# Designing a minibinder for a hemerythrin domain-containing protein

The target is a bacterial hemerythrin domain-containing protein.

Target sequence: MTNAVELIRQDHQRVRGLFQRFEQAVTSAQRKEVAEQTVLALEVHAKLEENIFYPAVRDVGGMDLTMNEAEEEHHAAKLLALEVARTDPTNPYFEAKYHVLKEMVLHHMNEEESDILPRAEQLGEGRLAQIGAEMERRRPEYLDEARRMLRGDILAMIKGLIERTREAGGRR

Starting binder: MTEKEKEELSRAFRAFLAVEIDDYLEYMKEKGSDDPEEAAYEYVSEQSEDLDLTEEEMDVLVEAALKVLEANQ

The predicted pose of the binder on its target:
């Protein structure tokens, strides 16, 4: 069983891999596909941390400000992720929106790995294994929720495309 | 619609299908073996009910759905 700290590091590596895949993508369709996978991974990861990991880490003591800051960083990342999910990949700002999201997430992950994760080790291997098991138990549910959210964001983008197309063409 | 507008819409809908690709492919396996175009139309109609699509826009989405099916066979 992988403990909670190990799981978070694995998720961080997966997210970094998605950032690399985005840079390697050669078509707009490939970039959007990777961006969608990025948004899903970030949403699931944030839910695991906010609902399971961060509450447990607050038990270490003296962590409240650090956890509150981490949650605000999640909030900022969620706003940028929403922008990416709702932007057509041929929009001239699409790649810029993704890159700003990437830089914010990299900063957050680096700070978490250098501060939160080492301090979470104080919970001990047994407790971290319990937290990790709960995270893995809840992951499928959070993935389903993230997929529903992303689908809704894409439908909103489609609706916007249709409205803009009808206005530009004069078709009413 | 221009060809550029059609491609933009098609791309967006293919992105929509990709989020839950297994759900779409299972639907088409169960409903589409005899008439894929009709099954794709039904699926697209259900997924886009709130968009109030014109016939032309619907045709673009159905074509996109059929392309996704073909790419996954």
């Amino acid at each position: 069983m992988t403990n909670a700290v190990e799981l978070i590091r694995q998720d961080h590596q997966r997210v970094r891999g998605l950032f690399q895949r985005f840079e390697q993508a050669v078509t707009s369709a490939q970039r959007k596909e990777v961006a969608e996978q990025t948004v899903l991974a970030l949403e699931v990861h944030a839910k695991l941390e906010e609902n399971i990991f961060y509450p447990a880490v607050r038990d270490v003591g003296g962590m409240d400000l650090t956890m509150n800051e981490a949650e605000e960083e999640h909030h900022a990342a969620k706003l940028l992720a929403l922008e990416v999910a709702r932007t057509d990949p041929t929009n001239p700002y699409f790649e810029a929106k993704y890159h700003v999201l990437k830089e914010m997430v990299l900063h957050h992950m680096n700070e978490e790995e250098s501060d939160i994760l080492p301090r979470a080790e104080q919970l001990g291997e047994g407790r971290l294994a319990q937290i990790g098991a709960e995270m893995e138990r809840r992951r499928p549910e959070y993935l389903d929720e993230a997929r529903r959210m992303l689908r809704g964001d894409i439908l909103a983008m489609i609706k916007g495309l249709i409205e803009r197309t009808r206005e530009a063409g004069g078709r009413r | 619609m221009t060809e550029k507008e059609k491609e933009e819409l098609s791309r967006a809908f293919r992105a929509f299908l990709a989020v839950e690709i297994d759900d779409y492919l299972e639907y088409m396996k169960e409903k589409g073996s005899d008439d894929p175009e009709e099954a794709a139309y039904e699926y697209v109609s259900e997924q886009s009910e709130d968009l109030d699509l014109t016939e032309e826009e619907m045709d673009v989405l159905v074509e996109a759905a059929l392309k996704v099916l073909e790419a996954n066979q």

Every structure and binding effect here, however plausible, is computed rather than measured.

## Alanine 15 to glycine

Q: Ala15, in the binder's first helix, grazes the target's Glu36 and Ile154. What happens if it becomes glycine?

A: Predicted affinity falls, so the starting design remains the running best. Gly15 keeps the same faint contacts, but glycine's flexibility probably destabilizes the helix.

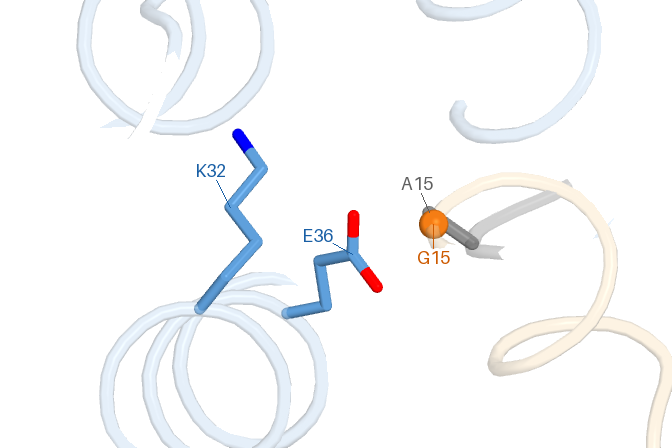
Alanine 15 to glycine beside the target's Lys32 and Glu36, with the old side chain gray, the new one orange and target residues blue. These views use one predicted model apiece and draw its polar contacts as dashes; a bond that most other predictions lack is treated as absent in the text.

## Glutamate 8 to leucine, arginine 11 to asparagine

Q: In the first helix, Glu8 touches the target's Leu161 and pairs with Arg164, but sits against the like-charged Asp88. Binder Arg11 forms a salt bridge with that aspartate. How do leucine at 8 and asparagine at 11 fare together?

A: This variant is a better predicted binder and becomes the running best. Leu8 packs against Asp88 and Leu161, while Asn11 hydrogen-bonds to Asp88 and touches the target's Pro89. Binder Lys4 gains a hydrogen bond to target Thr90. Relief of charge repulsion may help, though neither replacement can be credited alone.

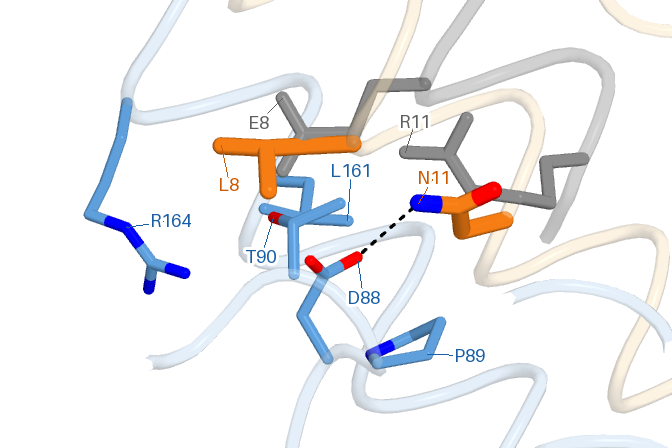
Glutamate 8 to leucine and arginine 11 to asparagine, with target Asp88, Pro89, Thr90, Leu161 and Arg164.

## Isoleucine 21 to glutamine

Q: The binder's Ile21, in the first helix, has no consistent contact with the target. Does glutamine make a difference?

A: The modelled interaction gets much weaker. Gln21 only brushes the target's Gln37, so contacts do not explain the drop. Isoleucine may support the binder's own fold.

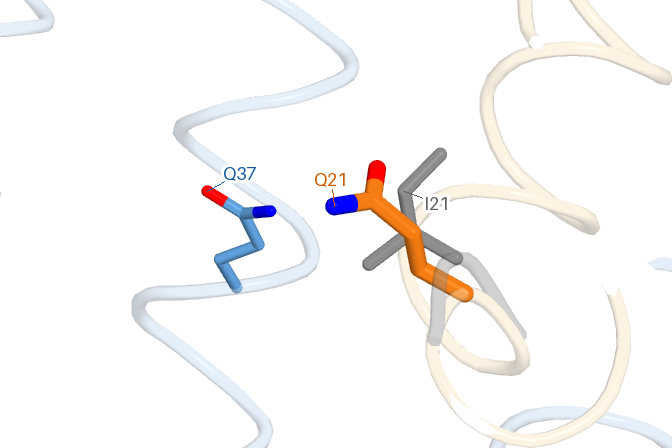
Isoleucine 21 to glutamine, near target Gln37.

## Glutamate 5 to glutamine

Q: Early in the binder's first helix, Glu5 rests on the target's Thr165. What does the similarly shaped but uncharged glutamine do?

A: Predicted affinity falls sharply. Gln5 still touches Thr165, but binder Lys4 and Asn11 lose their hydrogen bonds to the target. The negative charge may help position this helix near the target's arginines.

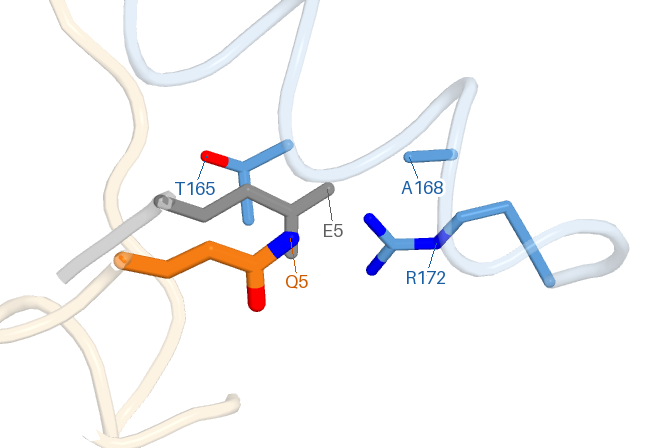
Glutamate 5 to glutamine, with target Thr165, Ala168 and Arg172.

## Leucine 8 to isoleucine

Q: The binder's Leu8 lies against the target's Asp88 and Leu161. How does its isomer, isoleucine, compare?

A: It makes a far poorer predicted binder. Ile8 keeps Leu161 but loses Asp88, and the hydrogen bonds from binder Lys4 and Asn11 disappear. Branching next to the backbone may fit this helical site badly.

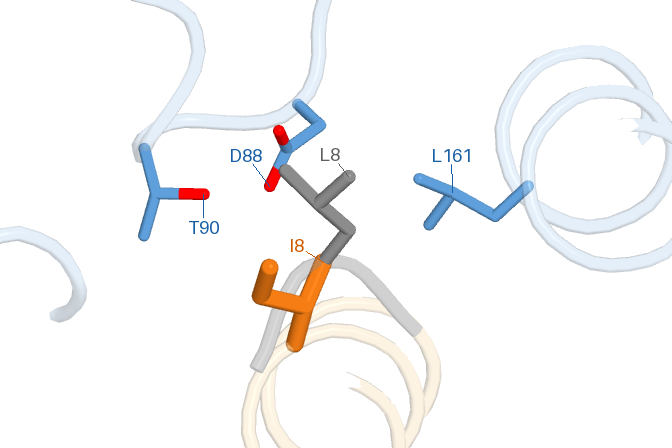
Leucine 8 to isoleucine, with target Asp88, Thr90 and Leu161.

## Leucine 51 to valine

Q: Leu51, at the end of the binder's second helix, packs against the target's Lys159. What follows from shortening it to valine?

A: The replacement is predicted to be strongly deleterious. Val51 loses Lys159 and merely grazes the target's Ile162, which binder Leu53 also stops packing against. Leucine's reach probably helps seat this corner.

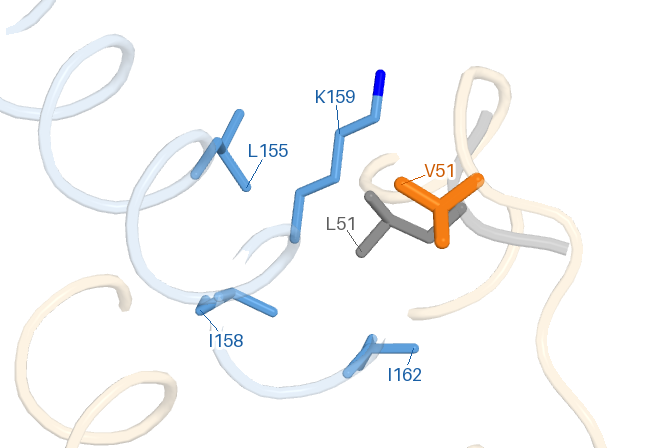
Leucine 51 to valine, with target Leu155, Ile158, Lys159 and Ile162.

## Asparagine 11 to glutamate, leucine 53 to tyrosine

Q: Binder Asn11 contacts the target's Asp88 and Pro89, while Leu53, in a binder loop, leans on target Ile162. What if they become glutamate and tyrosine, respectively?

A: Predicted affinity drops steeply. Tyr53 still packs on Ile162, but Glu11 loses the hydrogen bond to Asp88 and only skims the target's Ser28, Ala29 and Pro89. Repulsion from Asp88 is plausible, although tyrosine's bulk could also be responsible.

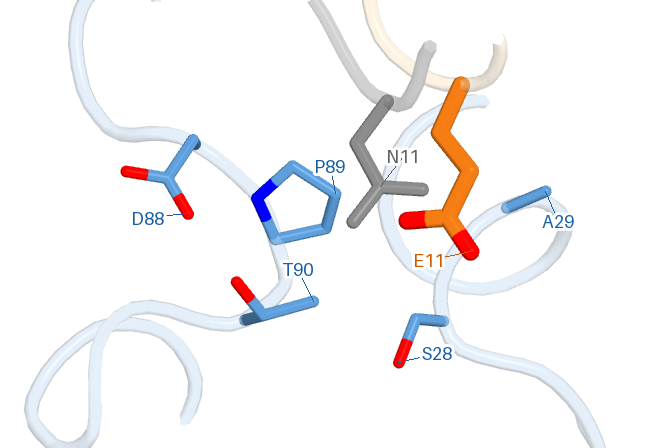
Asparagine 11 to glutamate, with target Ser28, Ala29, Asp88, Pro89 and Thr90.

## Valine 19 to glutamate

Q: Val19, in the binder's first helix, packs against the target's Arg147 and Leu150. How does glutamate behave here?

A: The variant is a much poorer predicted binder. Glu19 keeps Leu150, loses Arg147 and lands near the target's Glu36. Placing like charges together at a hydrophobic contact is the likely cost.

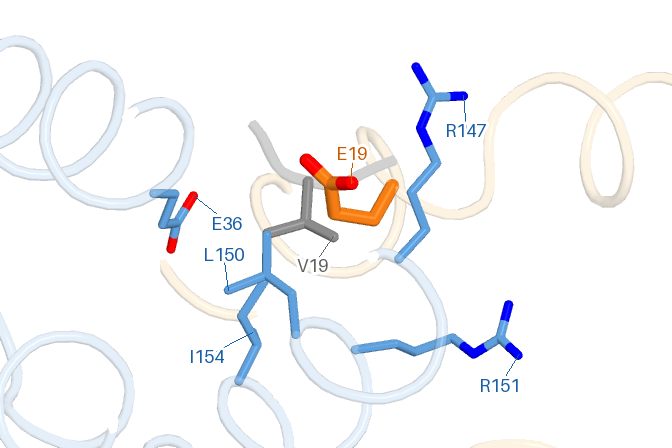
Valine 19 to glutamate, with target Glu36, Arg147, Leu150, Arg151 and Ile154.

## Arginine 14 to valine

Q: The binder's Arg14, also in the first helix, makes only glancing contact with the target's Ala29. What does valine change?

A: The modelled interaction gets stronger, making this the running best. Val14 packs against target Ala29 and Glu33, and binder Asn72 gains a hydrogen bond to Glu33. A compact nonpolar group seems to settle here more snugly than a long, flexible one.

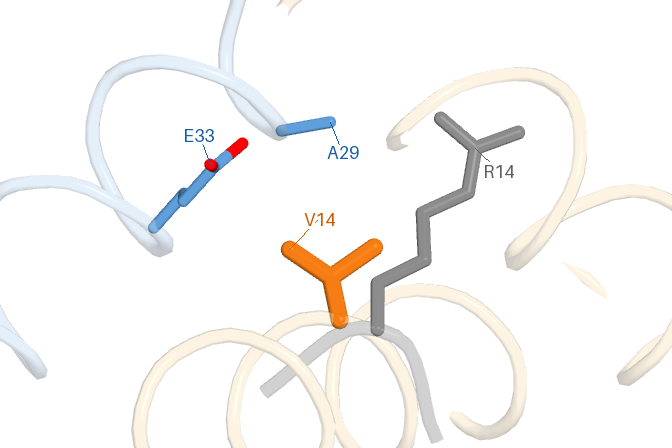
Arginine 14 to valine, with target Ala29 and Glu33.

## Aspartate 52 to glycine

Q: Asp52, in the binder's loop after the second helix, forms a backbone hydrogen bond with the target's Arg166. Does its side chain matter, if we swap in glycine?

A: Glycine is predicted to be highly deleterious. No reliable bound arrangement emerges, so its contacts are unknown. It may loosen the loop that presents the hydrogen bond.

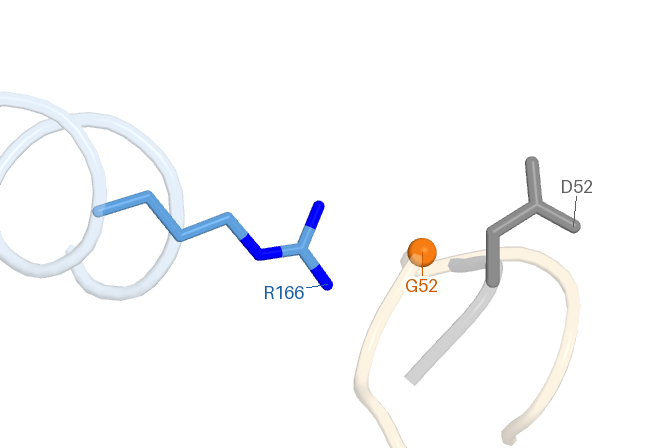
Aspartate 52 to glycine, laid onto the earlier design's pose, with target Arg166.

## Leucine 53 to alanine

Q: In the running best, binder Leu53 lightly touches the target's Ile162 and Arg166. What is the effect of alanine?

A: Predicted affinity falls. Ala53 just brushes Arg166, while binder Leu51 now packs on target Ile158 and Ile162. That apparently fails to make up for the lost leucine, which may also brace the loop.

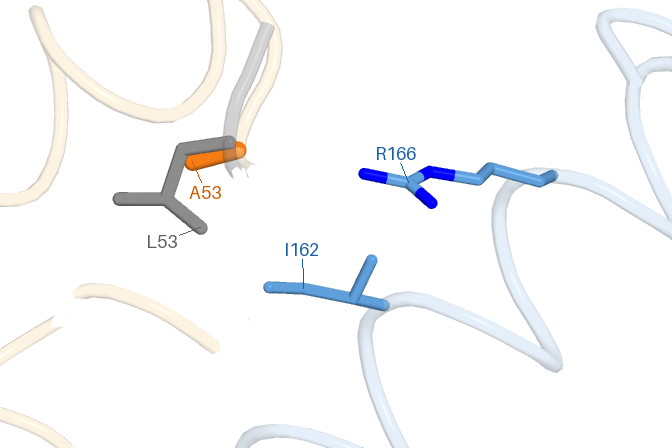
Leucine 53 to alanine, with target Ile162 and Arg166.

## Asparagine 11 to tyrosine

Q: Binder Asn11 hydrogen-bonds to the target's Asp88 and touches Pro89. How does a large aromatic, tyrosine, compare?

A: The replacement is predicted to be neutral and is not carried forward. Tyr11 gives up the hydrogen bond but spreads over target Ser28, Ala29, Pro89 and Thr90. Broader packing probably offsets the loss.

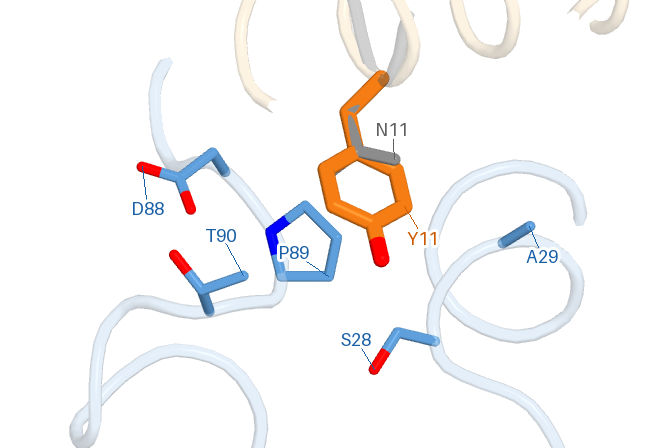
Asparagine 11 to tyrosine, with target Ser28, Ala29, Asp88, Pro89 and Thr90.

## Asparagine 72 to histidine

Q: Asn72, near the end of the binder's third helix, hydrogen-bonds to the target's Glu33. What happens with histidine?

A: Predicted affinity rises, and the variant becomes the running best. His72 keeps the hydrogen bond and also packs against Glu33, so the ring likely adds contact surface without sacrificing polar chemistry.

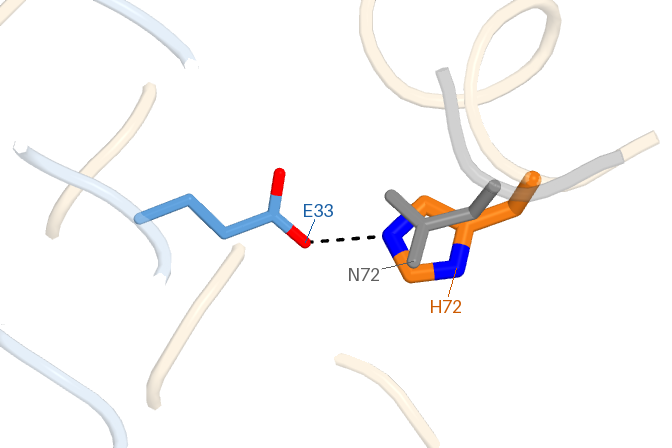
Asparagine 72 to histidine, with target Glu33.

## Leucine 8 to alanine, glutamate 20 to glutamine

Q: Binder Leu8 touches the target's Asp88 and Leu161. Further along that helix, Glu20 forms a salt bridge with target Arg147 and packs on Arg151. What do alanine at 8 and glutamine at 20 do together?

A: The modelled interaction is about unchanged, and the running best stays. Ala8 retains only Leu161, while Gln20 trades the salt bridge for a hydrogen bond to Arg151. The effects could be small or could cancel. Since alanine also loses Asp88, that loss alone probably does not explain the isoleucine result.

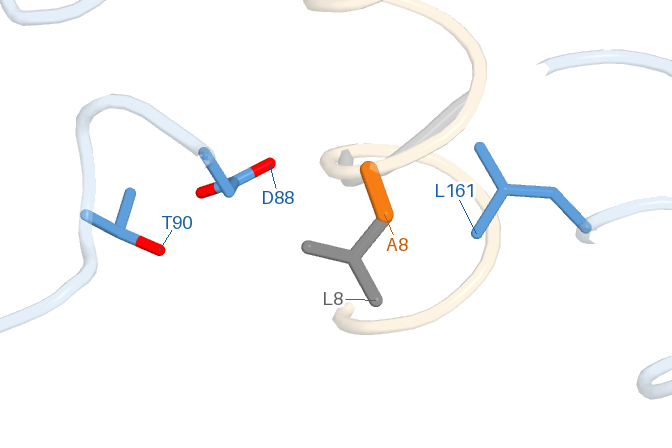
Leucine 8 to alanine, with target Asp88, Thr90 and Leu161.

## Glutamate 5 to leucine, glutamate 57 to aspartate

Q: Binder Glu5 touches the target's Thr165 and now pairs with Arg172. Glu57, in the binder's third helix, packs on target Ile162 and pairs with Arg166. How do leucine at 5 and aspartate at 57 fare?

A: The result is a poorer predicted binder. Leu5 keeps Thr165, and the shorter Asp57 only grazes Ile162 and Thr165. Both salt bridges vanish, although binder Asp52 gains one with Arg166. Either replacement could account for the decline.

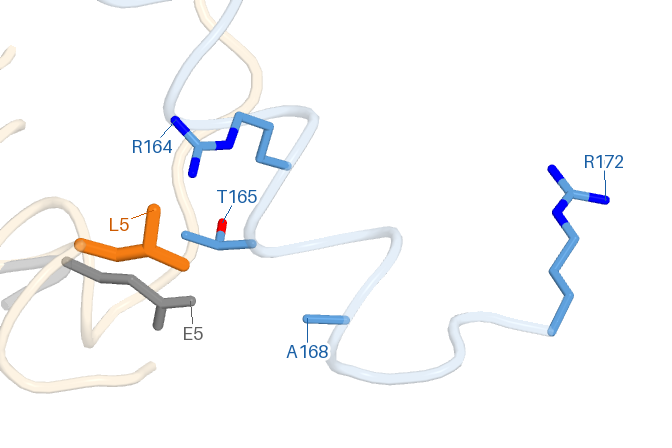
Glutamate 5 to leucine, with target Arg164, Thr165, Ala168 and Arg172.

## The overall best design

The best design carries glutamate 8 to leucine, arginine 11 to asparagine, arginine 14 to valine and asparagine 72 to histidine. It is a far better predicted binder than the start, with a confidently modelled interface.

Final binder: MTEKEKELLSNAFVAFLAVEIDDYLEYMKEKGSDDPEEAAYEYVSEQSEDLDLTEEEMDVLVEAALKVLEAHQ

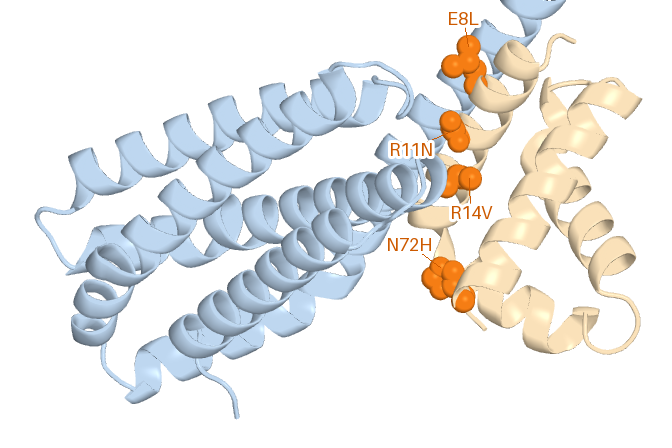
The final complex, with the target pale blue, the binder pale orange and side chains that differ from the start as orange spheres.

## What this target wants

The binder's first helix carries most of the modelled interface. There, the predictions favor nonpolar side chains: leucine at 8 against target Leu161, valine at 14 against Ala29 and Glu33, and valine at 19 against Leu150. The binder's Ala12, Ala15 and Phe16 add packing, and position 11 accepts either hydrogen-bonding asparagine or broadly packing tyrosine.

Elsewhere on the binder, they favor leucines at 51 and 53 beside target Lys159 and Ile162, and histidine at 72 against Glu33. Acidic binder residues at 5, 20, 23 and 57 complement the target's arginines, with the clearest support for Glu5.

The predictions argue against binder glycines at 15 and 52, isoleucine at 8, valine at 51 and glutamate at 19, and more tentatively against acidic residues near target Asp88. They also favor keeping the binder's Ile21, even though it makes no lasting contact with the target.